Student: The target is a SPOR domain-containing protein from Allobacillus, possibly just one domain of it: MIWVKAQDQDSLLQVNQLLIKGKKIEGIIQWHPLQKWSEIVGKYDSEERAQAVLDDIFRVVEESNGHFVTYTMPEQ

The starting design is a helical minibinder of 92 residues: SKKQQILNEINEIERQADEAKSQEEALKVLANLNQLAKKAAKEVGGKGEMRALRRKMISEFDKIIEENKSVEEIKEILYGLIKEQREIVEAQ

This is the structural model for those sequences.
Amino acid sequence: MIWVKAQDQDSLLQVNQLLIKGKKIEGIIQWHPLQKWSEIVGKYDSEERAQAVLDDIFRVVEESNGHFVTYTMPEQ
Amino acid sequence: SKKQQILNEINEIERQADEAKSQEEALKVLANLNQLAKKAAKEVGGKGEMRALRRKMISEFDKIIEENKSVEEIKEILYGLIKEQREIVEAQ
């Protein structure tokens, strides 16, 4: 699991899944055992940049080798 | 009403805090409270106060990690934050 600080610098999410939505990255969180919530955690200038950010998140998670990871979404 | 719905969700978060038994579980509750404050600001009001409270939550999260606070210490922080959020909502 990864902990994400969103671009707005006010939002903290423990995300189950991250998705590309055009130029945006959406975080899926489990609010309650039977209830999920989604939130835009980052918005970028291109889909290519959004994909690069998502790839970086996956690299950081992979390099953590199962340890606790906090990721701050890049501002751009 | 939207206000009562938000208050009910705060009560659920308080139950989640009561049940947390580990640092990770308690931090999850903090994240849930943070997201509920964003929803409450949108649906009920108190946007300035909620933004300040959400920034405080981020600061508390960083301190919890840096200091490796216990589940008991995190719960005390949570109860204080829950009280603040409830007061903002009730004032709307």

How does it sit?

Tutor: Nothing here has been made or measured, so every structure and binding effect is a prediction. The binder's first two helices meet the target's Trp31, and the second also hydrogen bonds to the target's backbone. On the third helix, arginines pair with the target's Asp8 and Asp10, while Phe61 rests against its Trp3, Lys5 and Leu12.

Student: The first round mutates the binder's phenylalanine 61 to tyrosine. What happens?

Tutor: It is computed to be favorable and becomes the template, the design that later mutations build on. The ring keeps its neighbors, adds the target's Phe68 and Thr70, and hydrogen bonds to Thr70. The new hydroxyl probably helps by finding a partner without sacrificing aromatic contact.

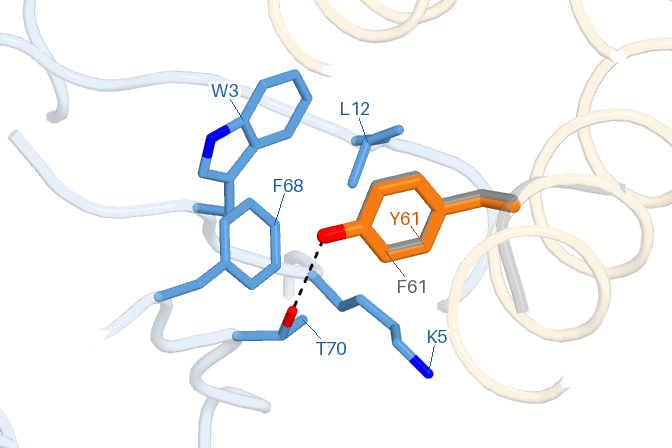
Phenylalanine 61 to tyrosine near the target's Trp3, Lys5, Leu12, Phe68 and Thr70, with the old side chain gray, the new one orange and target residues blue. Dashes in these pictures mark polar contacts in a single prediction; the description keeps to bonds found in a majority of the models.

Student: What about leucine 27 to arginine with asparagine 34 to histidine, both on the second helix?

Tutor: The pair comes out far behind in the prediction. In the template, Leu27 touches the target's Trp3, and Asn34 hydrogen bonds to the backbone of its Asp10 and Leu12. The variant has no reliable placement. A charge in a nonpolar contact could be responsible, as could a ring replacing a well-fitted amide.

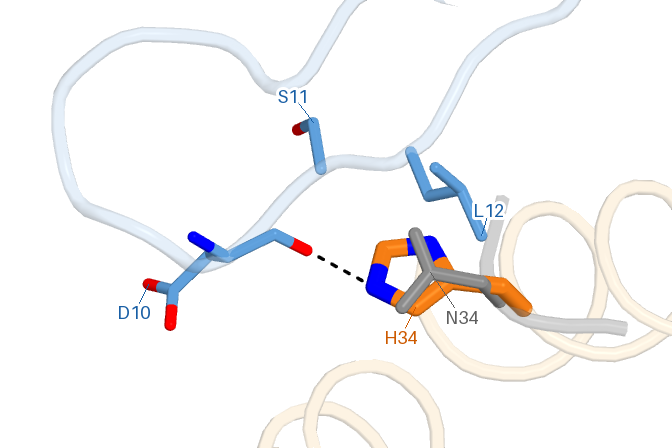
Asparagine 34 to histidine beside the target's Asp10, Ser11 and Leu12.

Student: And glutamate 12 to isoleucine, on the first helix?

Tutor: That is computed to be unfavorable. Glu12 lies against the target's His32, whereas isoleucine makes no lasting contact. A long, polar side chain may suit the histidine better than a branched hydrocarbon.

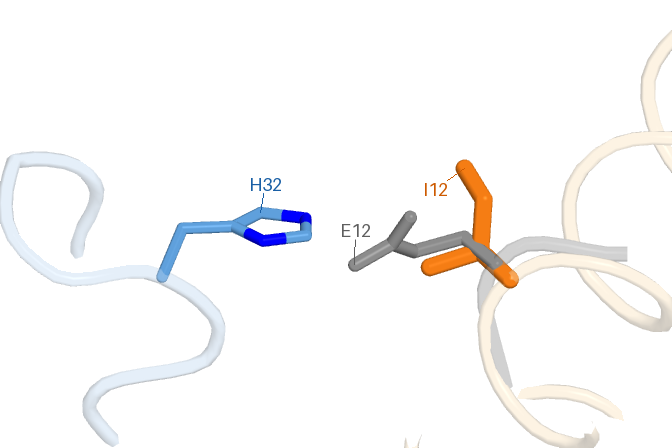
Glutamate 12 to isoleucine near the target's His32.

Student: How does leucine 27 to phenylalanine fare alongside arginine 51 to lysine?

Tutor: They come out behind, and the model cannot settle on a pose. The template's Leu27 meets the target's Trp3, and its Arg51 forms a salt bridge with Asp10. Phenylalanine is bulkier, and lysine keeps the charge but loses arginine's broad hydrogen-bonding head. Either might matter.

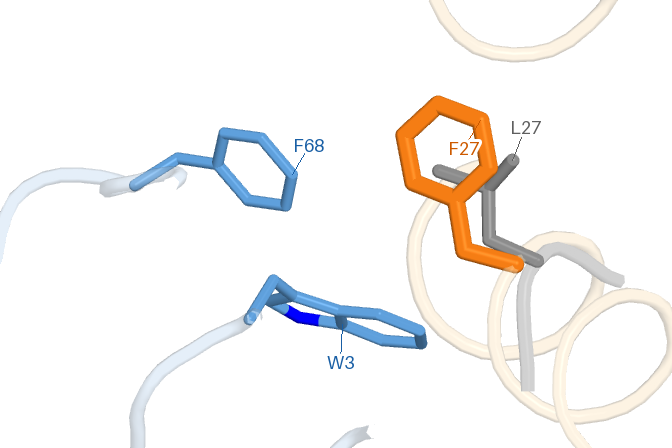
Leucine 27 to phenylalanine near the target's Trp3 and Phe68.

Student: What does glutamate 24 to tyrosine do on the second helix?

Tutor: The prediction puts it behind. Glu24 only grazes the target's Met1, Trp3 and Gln14, yet with tyrosine the binder's position becomes uncertain. Such faint contacts don't explain the result.

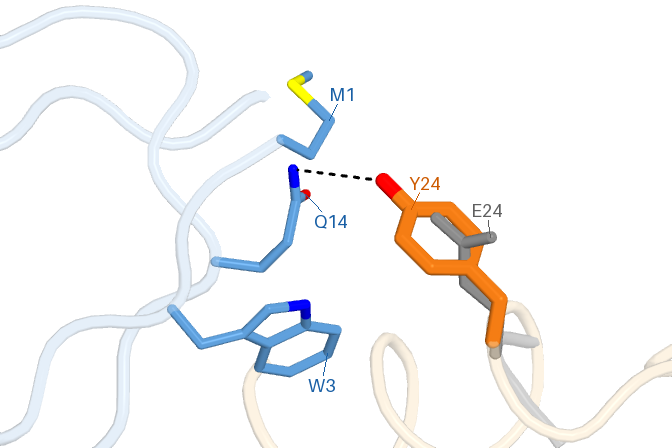
Glutamate 24 to tyrosine near the target's Met1, Trp3 and Gln14.

Student: And arginine 55 to valine, on the third helix?

Tutor: It is computed to be strongly unfavorable, with no dependable pose. Arg55 lies along the target's Asp10 and forms a salt bridge with it. Short, uncharged valine cannot supply that pairing, which is the likely cause.

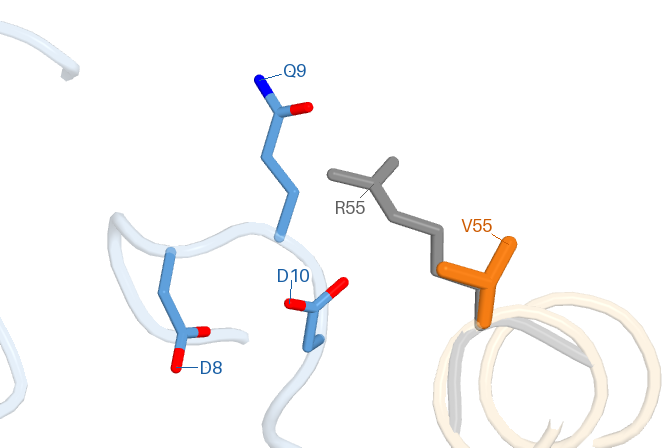
Arginine 55 to valine, laid onto the template's pose near the target's Asp8, Gln9 and Asp10.

Student: What follows from glutamine 35 to methionine, on the second helix?

Tutor: It comes out ahead and joins the template. Gln35 touches the target's Leu13, while methionine reaches Ser11, Trp37 and Glu39. A flexible, nonpolar chain plausibly fits better beside the tryptophan. The gain comes even though the binder's Asn34 loses touch with Ser11 and its Arg54 loses the salt bridge to Asp8.

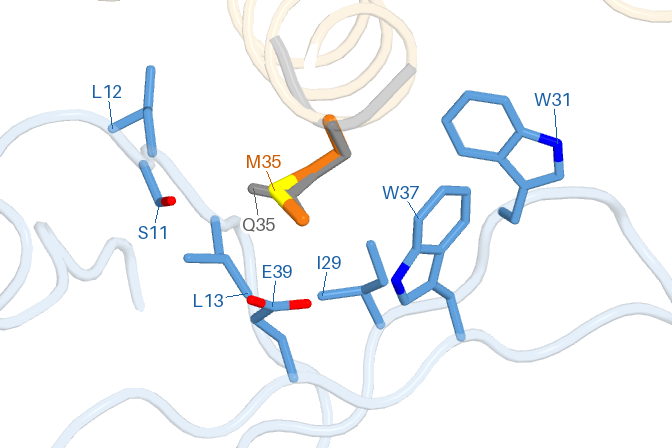
Glutamine 35 to methionine among the target's Ser11, Leu12, Leu13, Ile29, Trp31, Trp37 and Glu39.

Student: Suppose the third helix gets arginine 54 to methionine and isoleucine 65 to leucine?

Tutor: Together they are computed to be favorable, and both are kept. Met54 stays against the target's Asp10 but gives up arginine's hydrogen bonds to that residue's backbone and to Ser11. Leu65 meets the target's Phe68, as isoleucine does. Elsewhere, the binder's Asn34 regains Ser11 and its Leu27 slips off Phe68. Neither mutation can be credited alone, but the arginine at 54 appears dispensable.

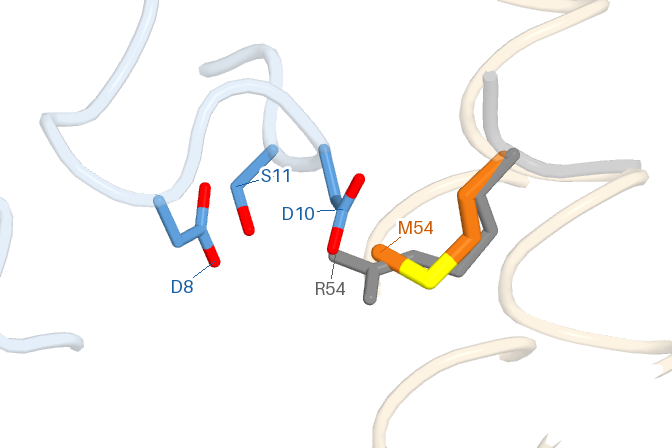
Arginine 54 to methionine beside the target's Asp8, Asp10 and Ser11.

Student: What about glutamate 12 to glutamine, arginine 55 to valine and leucine 65 to methionine?

Tutor: That combination falls far behind in the prediction and yields no trustworthy complex. In the template, Glu12 hydrogen bonds to the target's His32, Arg55 pairs with Asp10, and Leu65 touches Phe68. Valine 55 does badly by itself, so it may be explanation enough, leaving the other two unjudged.

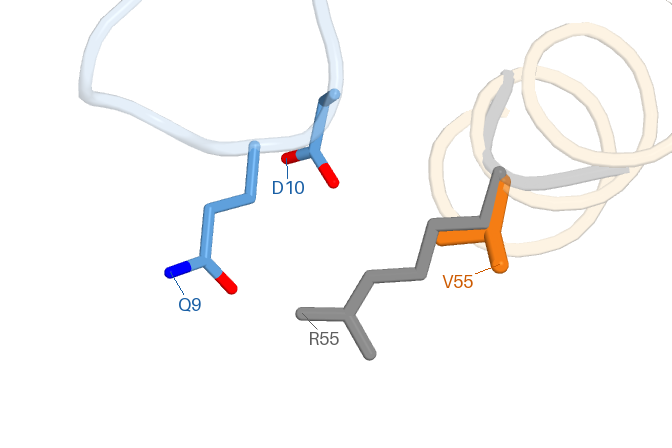
Arginine 55 to valine, superimposed on the template's pose near the target's Gln9 and Asp10.

Student: How does lysine 63 to glutamate turn out?

Tutor: It is computed to be about neutral, so the template stands. Neither side chain at this third-helix position holds a contact with the target, which is probably why reversing the charge matters so little.

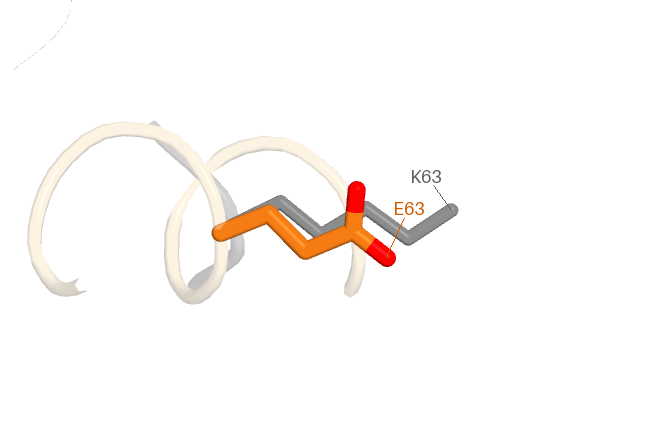
Lysine 63 to glutamate, with no target residue close enough to draw.

Student: And glycine 48 to lysine, on the same helix?

Tutor: The prediction has it roughly level, and it is not adopted. Neither glycine nor lysine engages the target. The binder's Leu27 regains the target's Phe68, without evident benefit.

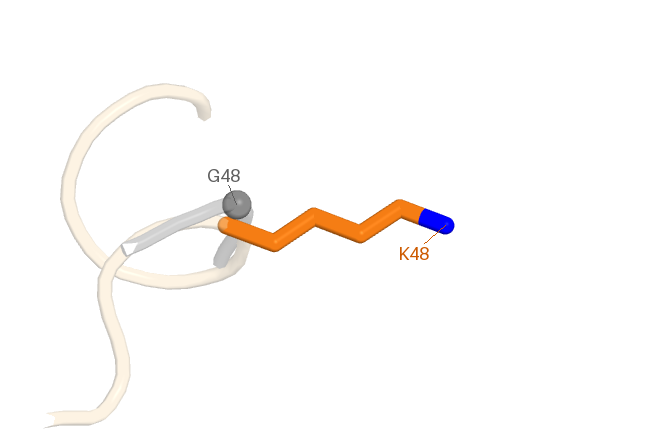
Glycine 48 to lysine, with no target residue within drawing range.

Student: What comes of isoleucine 13 to tryptophan, lysine 28 to serine and tyrosine 61 to leucine?

Tutor: They are computed to be very unfavorable. On the first helix, Ile13 rests on the target's Trp31, which the larger tryptophan only brushes. On the second, Ser28 hydrogen bonds to the target's Gln14 but lacks lysine's bond to the Gln30 backbone. Leu61 keeps Trp3 and Leu12 while losing Lys5, Phe68 and Thr70. Other contacts shift both ways. The thinner coverage at 61 is a plausible cause, but the blame cannot be divided.

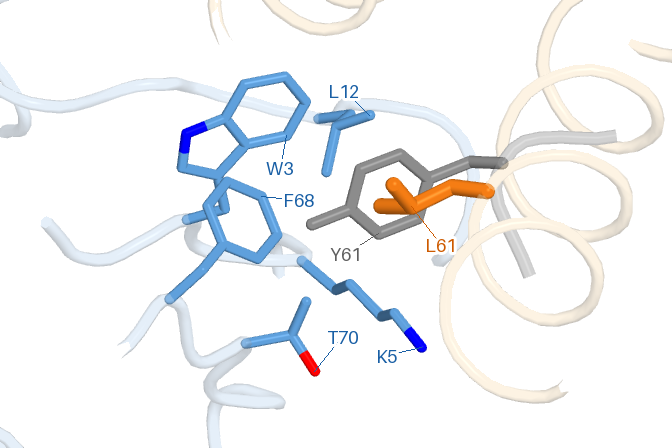
Tyrosine 61 to leucine near the target's Trp3, Lys5, Leu12, Phe68 and Thr70.

Student: How about aspartate 18 to lysine, asparagine 32 to aspartate and glutamate 90 to lysine?

Tutor: This set comes out ahead, and all three enter the template. Positions 18 and 90, on the first and fourth helices, make no stable target contact before or after. On the second helix, Asp32 stays against the target's Trp31 but loses asparagine's hydrogen bond to its backbone, and Leu27 returns to Phe68. These contacts don't account for the gain. The lysines might complement the target's net negative charge, but that is conjecture.

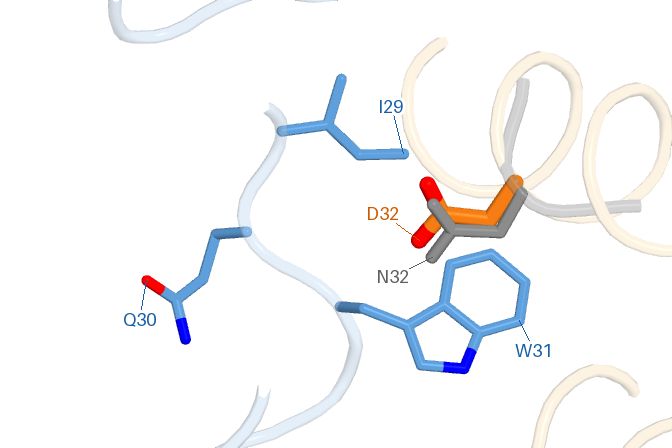
Asparagine 32 to aspartate beside the target's Ile29, Gln30 and Trp31.

Student: What is the effect of glutamate 24 to glutamine?

Tutor: It lands far behind in the prediction, without a credible pose. Glu24 still just skims the target's Met1, Trp3 and Gln14. Glutamine has nearly the same shape, which suggests that the negative charge matters.

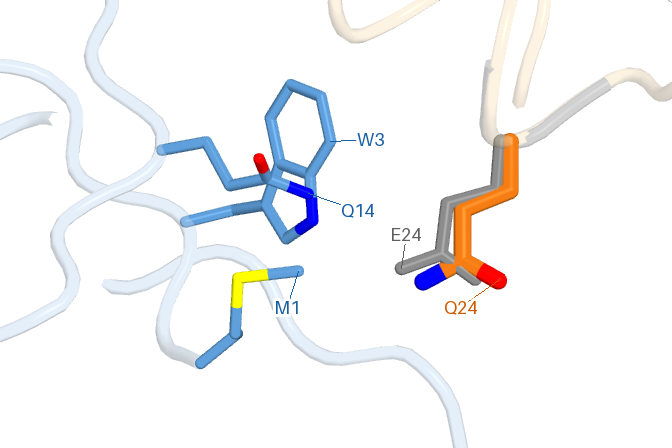
Glutamate 24 to glutamine, placed on the template's pose near the target's Met1, Trp3 and Gln14.

Student: And glutamate 24 to lysine?

Tutor: This too is computed to be strongly unfavorable, and the docking is again uncertain. Tyrosine, glutamine and lysine all remove the negative charge, and all fall behind. That fits a need for an acid here, although glutamate's marginal contacts don't reveal why.

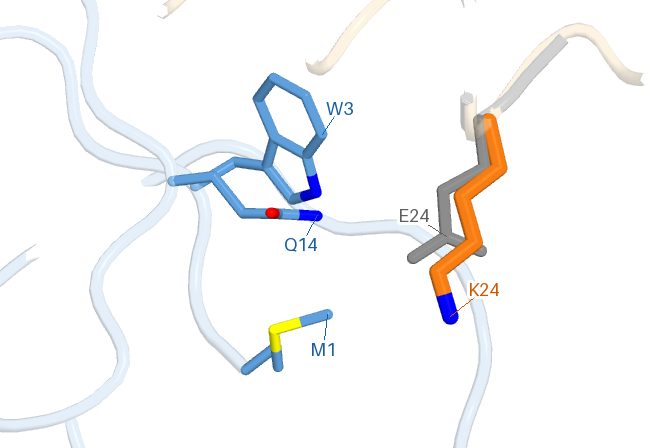
Glutamate 24 to lysine, overlaid on the template's pose near the target's Met1, Trp3 and Gln14.

Student: What about glutamate 12 to asparagine, arginine 55 to serine and leucine 65 to valine?

Tutor: The prediction leaves them far behind, with no well-defined arrangement. All three shorten side chains that reach the target, at His32, Asp10 and Phe68 respectively. Serine, like valine, cannot form Arg55's salt bridge, a likely contributor though not isolated here.

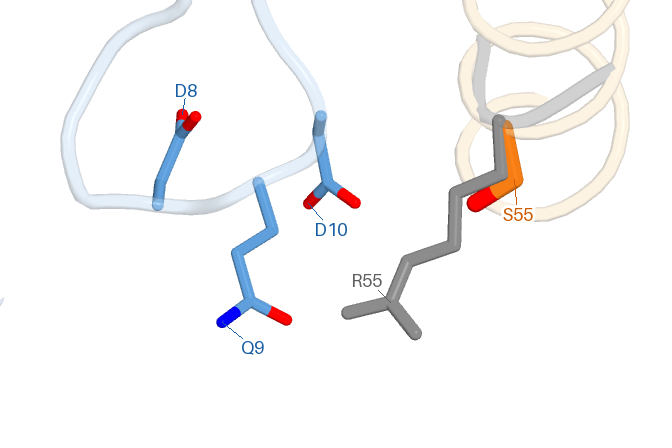
Arginine 55 to serine, laid onto the template's pose near the target's Asp8, Gln9 and Asp10.

Student: Which design is best overall?

Tutor: The template carrying Lys18, Asp32, Met35, Met54, Tyr61, Leu65 and Lys90, which is computed to be far ahead of the start and has a confidently modelled interface: SKKQQILNEINEIERQAKEAKSQEEALKVLADLNMLAKKAAKEVGGKGEMRALMRKMISEYDKILEENKSVEEIKEILYGLIKEQREIVKAQ

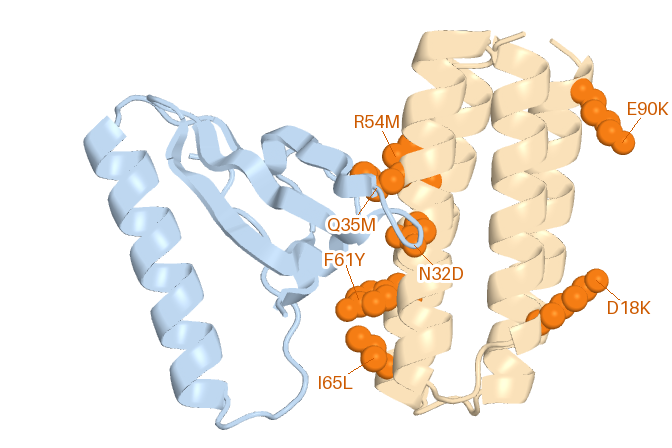
The whole final complex, with the target pale blue, the binder pale orange and side chains that differ from the start as orange spheres.

Student: So what does this target want from a binder?

Tutor: The predictions favor tyrosine at binder position 61, covering the target's strand residues Trp3, Lys5 and Leu12 and hydrogen bonding to Thr70, with leucines at 27 and 65 beside Phe68. They favor methionine at 35, against the target's Leu13 and Trp37.

The target's acidic loop appears to want positive partners, most clearly the binder's Arg55 at Asp10, joined by Arg51 there and Lys38 at Asp8, while position 54 accepts methionine. The binder's Asn34 and Lys28 supply hydrogen bonds to the target's backbone, though neither is varied alone.

The predictions also favor glutamate at 12, by the target's His32, and at 24. Avoid short, uncharged residues at 55, isoleucine at 12 and removing the acid at 24, where even a faint contact hides a strong computed preference.